# Designing a minibinder against RecN

This site on the DNA repair protein RecN from Sphaerochaeta sp. poses a mixed chemical problem: its strands present backbone groups that need hydrogen-bond partners, alongside nonpolar side chains and scattered charges. A binder has to compensate for the water it displaces from the polar groups while fitting against the greasy ones.

Target sequence, possibly a single domain: MLRSKRREAAQRLQREVEERLKSLGMKEARFSILFQEIEPGPSGADEVSFAICANPGLPMRSIKDVASGGELSRIMLAVKTSLAESDSIPTLIFDEVDAGIGGSVALSVAQQLVHLGRTHQVIVITHLASIASKADTQFVVSKDIRNQMSYSTIRIVKGSERQKEIARMLSGDDNSPESLEHAKKLLQETP

Starting minibinder, 65 residues: QRPPYIFIIISFDDDDRLELIARVLVLIIKEYKRKEVEVFGGGSDRFRRLRRLLRRFLRRLRRRQ

The predicted pose of the binder on its target:
Amino acid sequence: MLRSKRREAAQRLQREVEERLKSLGMKEARFSILFQEIEPGPSGADEVSFAICANPGLPMRSIKDVASGGELSRIMLAVKTSLAESDSIPTLIFDEVDAGIGGSVALSVAQQLVHLGRTHQVIVITHLASIASKADTQFVVSKDIRNQMSYSTIRIVKGSERQKEIARMLSGDDNSPESLEHAKKLLQETP
Amino acid sequence: QRPPYIFIIISFDDDDRLELIARVLVLIIKEYKRKEVEVFGGGSDRFRRLRRLLRRFLRRLRRRQ
Repeated sequence: MLRSKRREAAQRLQREVEERLKSLGMKEARFSILFQEIEPGPSGADEVSFAICANPGLPMRSIKDVASGGELSRIMLAVKTSLAESDSIPTLIFDEVDAGIGGSVALSVAQQLVHLGRTHQVIVITHLASIASKADTQFVVSKDIRNQMSYSTIRIVKGSERQKEIARMLSGDDNSPESLEHAKKLLQETP
Repeated sequence: QRPPYIFIIISFDDDDRLELIARVLVLIIKEYKRKEVEVFGGGSDRFRRLRRLLRRFLRRLRRRQ
């Protein structure tokens, strides 16, 4: 009875994760939750692991063996978003979630980060304006050169300064009226 | 509606900035008195280095309590 209910919940989670992966640029990916029976002890009887297959016809592999780009980070984004209501971990940090993507996939990543942010503190390291524009708070790390010496600095950007930074992320030119207008539109879009 | 729900750290692709990024992440965690953190990345050397820095700084923060 208890194991049967756990497997039904896992099947629902598998379907939900697979749907989210489609919008994150992995339209043919398969996701599996694996239960491994172990001897009963203080920590329980079963161990759970995750497996992924990026394309039909390829073998399922543990997500721990996936070594490419930002796919692992996006897989974990999909998993954590699917578990958001039952997950008690308060702070989630995503790095490399933007690797190798742009366009509509980047917007989908941003939307899922916003959704996850309703129940968790979510911290994202990104270079994409479409993701950064959805944040509540934006930190900027930059180089500053003074007297032929290079320094790394960090600041919080707000208001017009944030608009200029988003414009710079879009095109490299934070003084262009076109880039500033595009940045303004991104900052006004509802997640 | 509780601030903050999402923080975004913008990183230029430069390894010299990893320590600064890690320190900012620790300050955010300390400011909001968070006990548990999970970190996700793509498995690159950059990400592994960031994770090591975070683990080191978080350990120091906990010892100073």

All structures and binding effects here are computed predictions, with no experimental measurement behind them. Each candidate is made from, and compared with, the parent sequence, meaning the best design so far.

## 1. E36→D + R46→L

The binder bearing E36→D + R46→L is predicted to engage the target far less tightly than the parent sequence does. In the parent, E36 on the second strand rests against target I89 and P90, and R46 on the second helix forms a salt bridge with target D95. Aspartate shortens the first side chain and leucine removes the second's charge. Either could matter, but the candidate has no reliable bound structure to inspect.

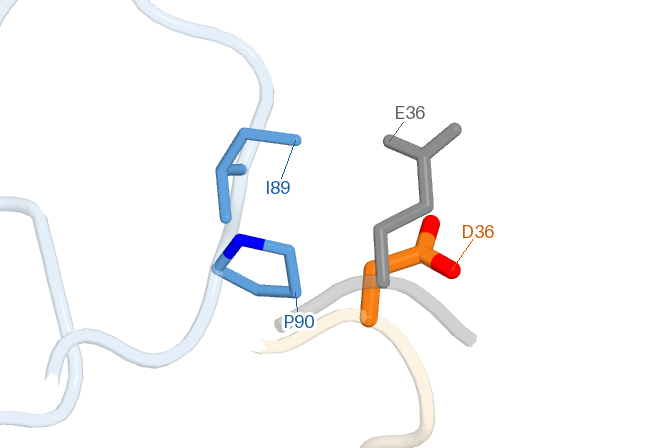
E36→D beside target I89 and P90, with the old side chain gray, the new one orange and target residues blue. Each close-up shows one of several predicted models, with close polar atoms joined by dashes; only those that persist from model to model count as bonds in the text.

## 2. I21→E + V24→M

When I21→E + V24→M is applied, predicted binding weakens sharply. Both positions lie on the binder's first helix, where I21 grazes target I125 and V141, and V24 meets target F139 and I154. The candidate cannot be placed with confidence. A charge near nonpolar surface and a longer side chain at position 24 are both plausible costs.

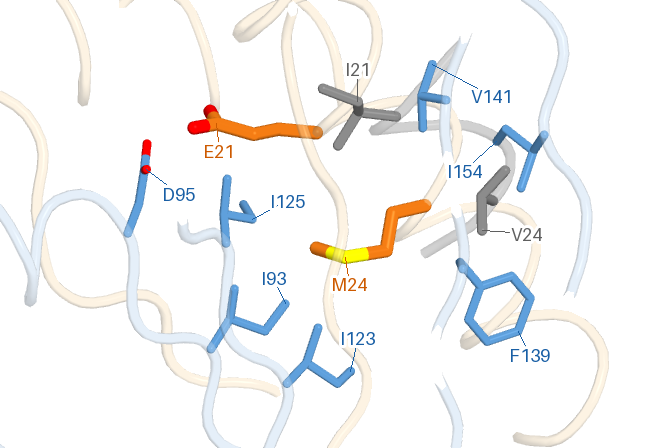
I21→E + V24→M among target I125, F139, V141 and I154.

## 3. F7→I + S44→P

As for F7→I + S44→P, the binder is expected to bind much worse. The parent's F7, on the first strand, lies against target Q121, I123 and T137, while its loop residue S44 hydrogen-bonds to target E96. Isoleucine gives up the ring, and proline removes the hydroxyl and restricts the backbone. No dependable pose emerges to show which matters.

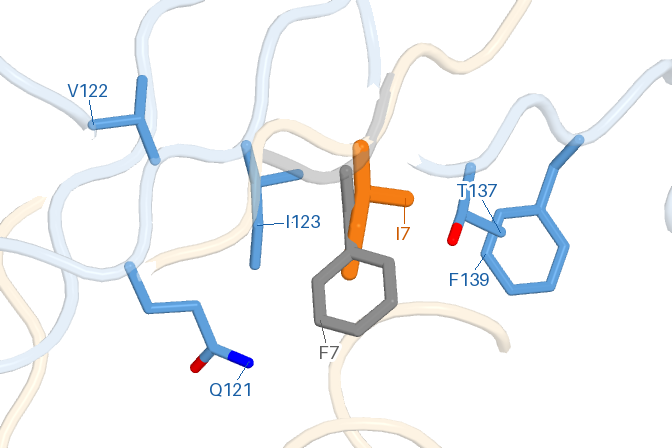
F7→I near target Q121, I123 and T137.

## 4. V39→K + F40→Y

The binder bearing V39→K + F40→Y is modelled as holding the target far more loosely than its parent. On the binder's second strand, V39 originally touches target I93, and F40 sits among target M76, K80, L92 and F94. The new placement is uncertain, but adding a charge and a hydroxyl to this largely nonpolar patch may be costly.

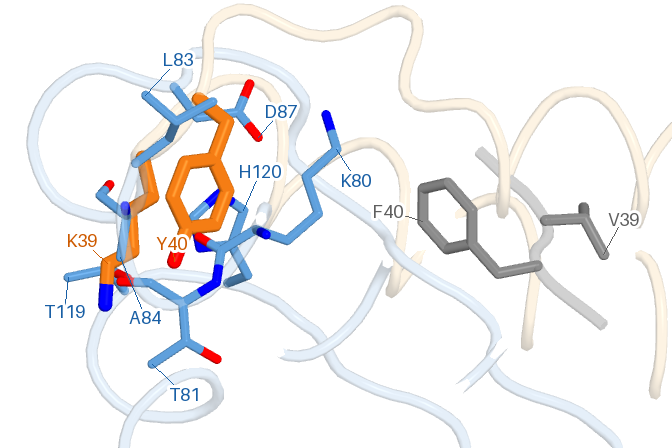
V39→K + F40→Y laid onto the earlier design's pose, with target K80, L83, A84 and D87.

## 5. I6→A + I10→R

When I6→A + I10→R is applied, computed binding falls steeply. In the parent's first strand, I6 contacts target V114 and A135, and I10 contacts target T126, Q138 and M169. Alanine offers less nonpolar surface and arginine brings a bulky charge, though without a trustworthy pose both explanations remain inferences.

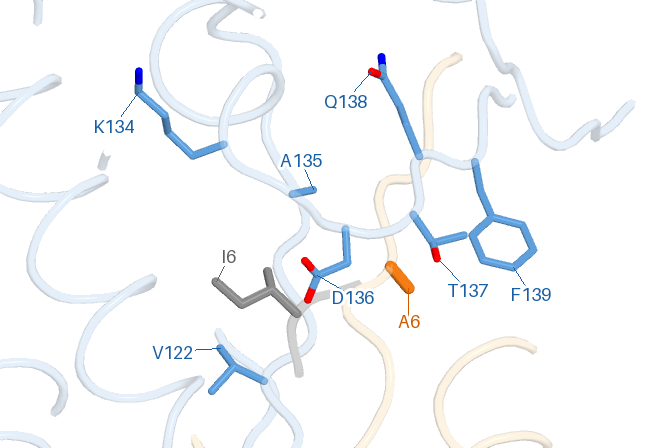
I6→A laid onto the earlier design's pose, near target A135, D136 and T137.

## 6. R34→L

As for R34→L, the binder is predicted to bind better. Arginine in this binder loop touches target Q121; leucine keeps that contact and adds target T91, suggesting that a compact nonpolar side chain fits more snugly. Packing elsewhere shows both gains and losses. The change is carried forward.

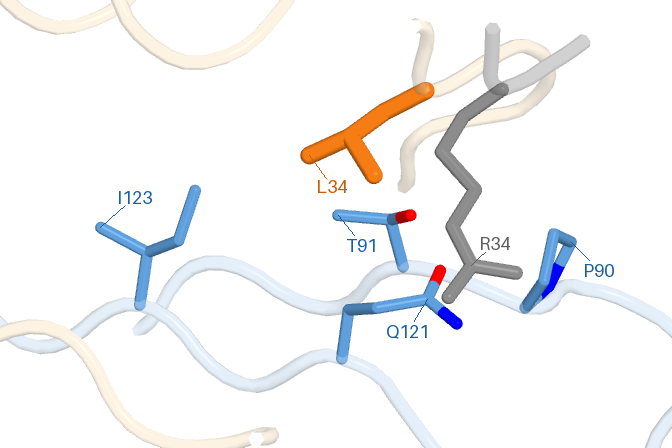
R34→L with target P90, T91, Q121 and I123.

## 7. E38→I

The binder bearing E38→I is expected to engage the target less tightly than the parent sequence does. Isoleucine preserves the second strand's backbone pairing with target T91 and I93, but loses the salt bridge to target K80 and the contact with target I89. Glutamate appears worthwhile here despite the nearby negative charge of target D87.

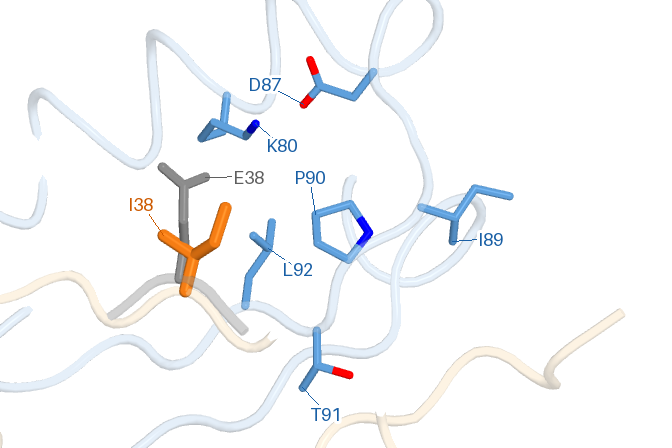
E38→I near target K80, D87 and I89.

## 8. I9→M

When I9→M is applied, modelled binding weakens greatly. The backbone of binder I9 pairs with target V124 and T126, whereas methionine pairs with target F139, and neighbouring binder residues also change partners. Losing a β-branched residue, which favors strand geometry, may unsettle the first strand's alignment.

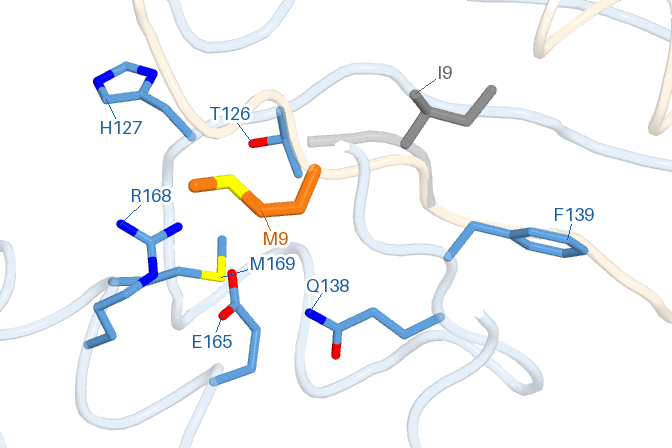
I9→M with target T126, Q138, F139 and M169.

## 9. F12→Y + G42→E

As for F12→Y + G42→E, the binder ends up with lower predicted affinity. At the end of its first strand, tyrosine retains target V141 and S142 but loses target K143. Binder loop position 42 trades a backbone hydrogen bond to target E96 for packing against target G69, L72 and E96, and binder F47 leaves target D95. Placing an acid beside an acid may hurt, but neither change is tested alone.

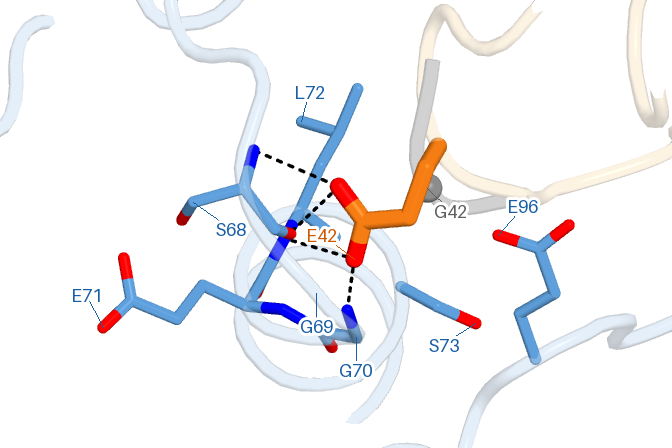
G42→E near target G69, L72 and E96.

## 10. P4→H + F40→I

The binder bearing P4→H + F40→I is predicted to engage the target more tightly than its parent. In the binder's opening loop, proline only brushes target D136, and histidine just as lightly brushes target G117, R118, H120 and Q121. Binder I40 loses target L92 but keeps target M76, K80 and F94, along with its backbone pairing.

Binder I6, F7 and I9 lose backbone bonds to target D136, V122 and V124 respectively, suggesting that the first strand realigns. The contacts do not explain the gain, and both changes are kept.

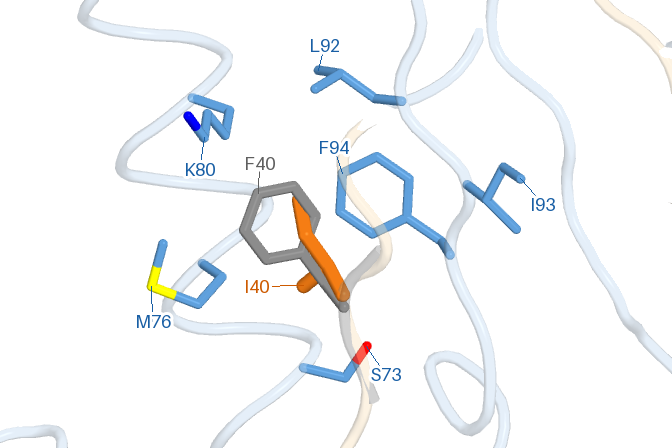
F40→I among target M76, K80, L92 and F94.

## 11. R46→E

When R46→E is applied, binding is expected to weaken. The second helix loses its salt bridge to target D95, and the glutamate finds no lasting partner. A negative charge probably suits the acidic target pair D95 and E96 poorly.

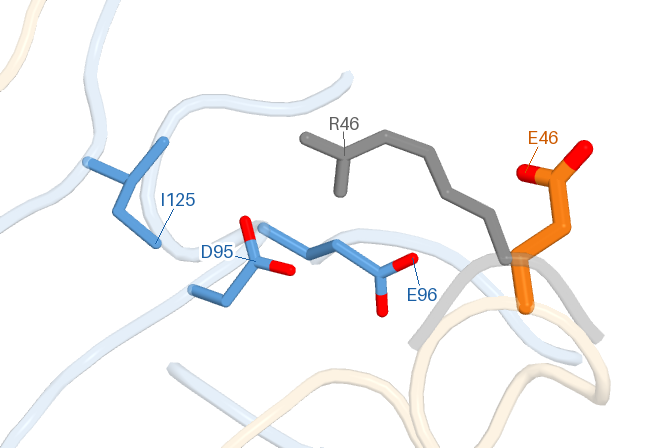
R46→E with target D95, E96 and I125.

## 12. I6→L + L20→E

As for I6→L + L20→E, computed affinity improves. Binder position 6 exchanges backbone pairing with target V122 for a backbone hydrogen bond to target Q121 and contact with target D136. On the first helix, E20 gives up target I154, still touches target V141 and S152, and adds a hydrogen bond to that serine. Binder D13 also gains hydrogen bonds to target V141 and K143. These polar contacts may account for the gain, which cannot be assigned to either change alone. Both enter the parent sequence.

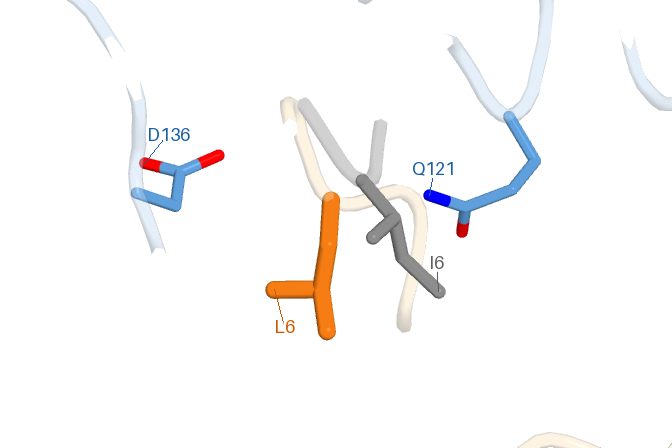
I6→L beside target Q121 and D136.

## 13. S11→L + G41→S

The binder bearing S11→L + G41→S is predicted to hold the target far less tightly than its parent. On the first strand, S11 hydrogen-bonds to target Q138 and E165 and pairs with the backbone of target F139 and V141; leucine merely lies against target I125 and V141. Binder loop position 41 goes from glancing contact to hydrogen bonds with target S73 and D95, and the whole binder shifts. Loss of the serine's bonds at position 11 is a plausible cause, though not an isolated one.

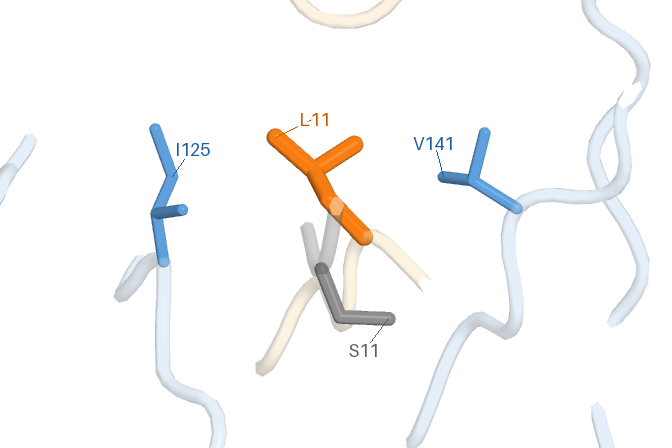
S11→L with target I125 and V141, the old binder laid onto the new pose.

## 14. R46→Q

When R46→Q is applied, predicted binding weakens. Glutamine is polar but neutral, and the salt bridge to target D95 gives way to no stable contact. Since neutralizing and reversing the charge both cost predicted affinity, the positive charge itself seems useful at this helix position.

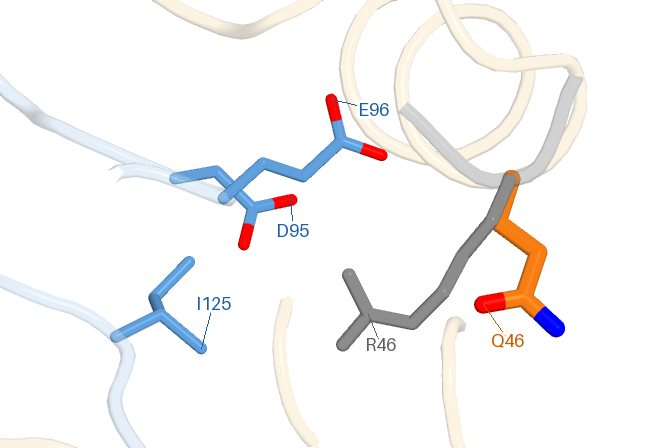
R46→Q with target D95, E96 and I125.

## 15. I10→D + I29→M

As for I10→D + I29→M, the binder is expected to bind much worse. In the parent, I10 pairs with the backbone of target V124 and T126 and leans on target I125. In a shifted pose, aspartate pairs with target F139 and forms a salt bridge with target R168, but sits close to the like-charged target E165. Binder helix position 29 has no steady contact before or after, so disruption of the strand is the likelier cause.

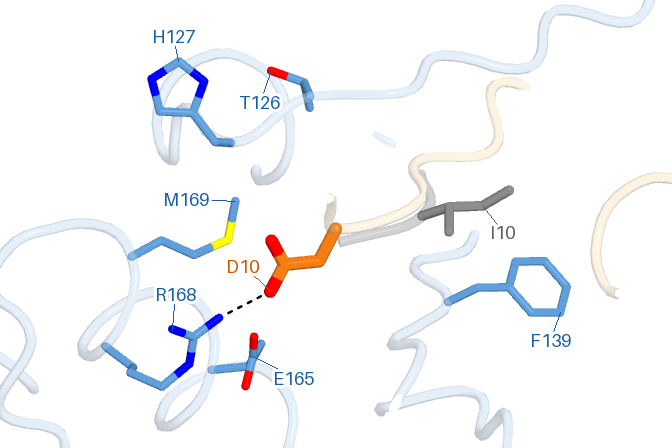
I10→D near target F139, E165 and R168, the old binder laid onto the new pose.

## 16. F12→E + V24→I

The binder bearing F12→E + V24→I is modelled as engaging the target less tightly than the parent sequence does. Binder F12 covers target I125 and T126 and makes a backbone hydrogen bond to target R168; glutamate keeps none of this. Binder position 24 swaps target F139 for V141 while retaining target I154, and contacts near the binder's N-terminus rearrange. The missing ring may be the main cost, though the changes are not separated.

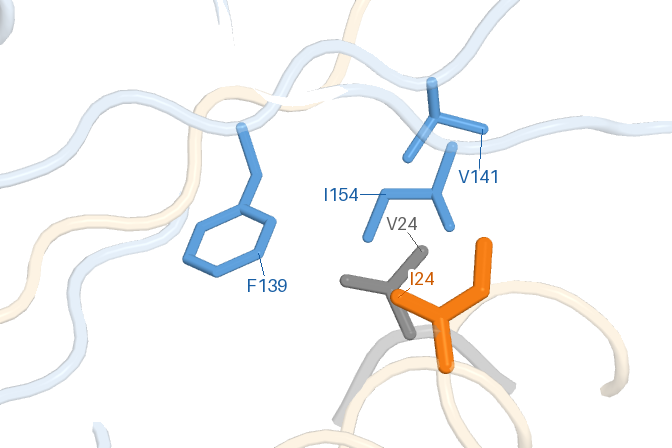
V24→I with target F139, V141 and I154.

## The resulting design

The best design is candidate 12, which carries P4→H + I6→L + L20→E + R34→L + F40→I. It is predicted to bind far better than the start, with a confidently modelled interface.

Final sequence: QRPHYLFIIISFDDDDRLEEIARVLVLIIKEYKLKEVEVIGGGSDRFRRLRRLLRRFLRRLRRRQ

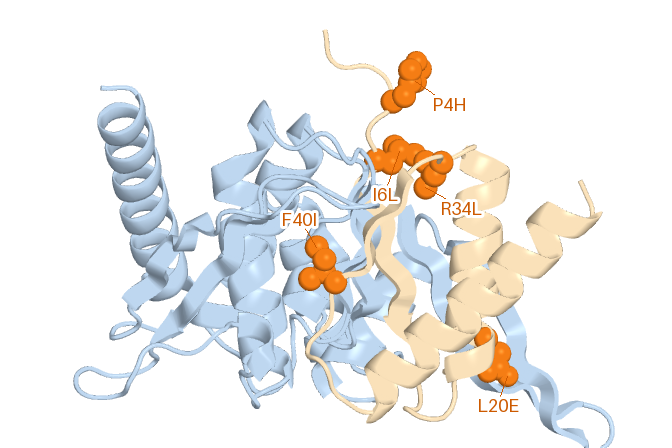
The whole final complex, with the target pale blue, the binder pale orange and side chains that differ from the start as orange spheres.

## What this target wants

The predictions favor a binder whose strands pair with the target's backbone. The first strand runs between target V122–T126 and D136–V141, with nonpolar side chains at binder positions 7 to 10, a small hydrogen-bonding residue at 11 and phenylalanine at 12. The second follows target T91–D95, with nonpolar residues at binder positions 37, 39 and 40; the last need not be aromatic. Leucine suits binder position 34, and binder I21, V24, L25 and I28 cover nonpolar target surface, while position 20 accepts glutamate.

Charges are favored where they have partners: an acid at binder position 38 for target K80, and arginine at 46 for target D95. The predictions argue against removing either, and against methionine at binder position 9. With less certainty, because the changes come in pairs, they also disfavor charges at binder positions 10, 12, 21, 39 and 42, and larger side chains at 11 and 24.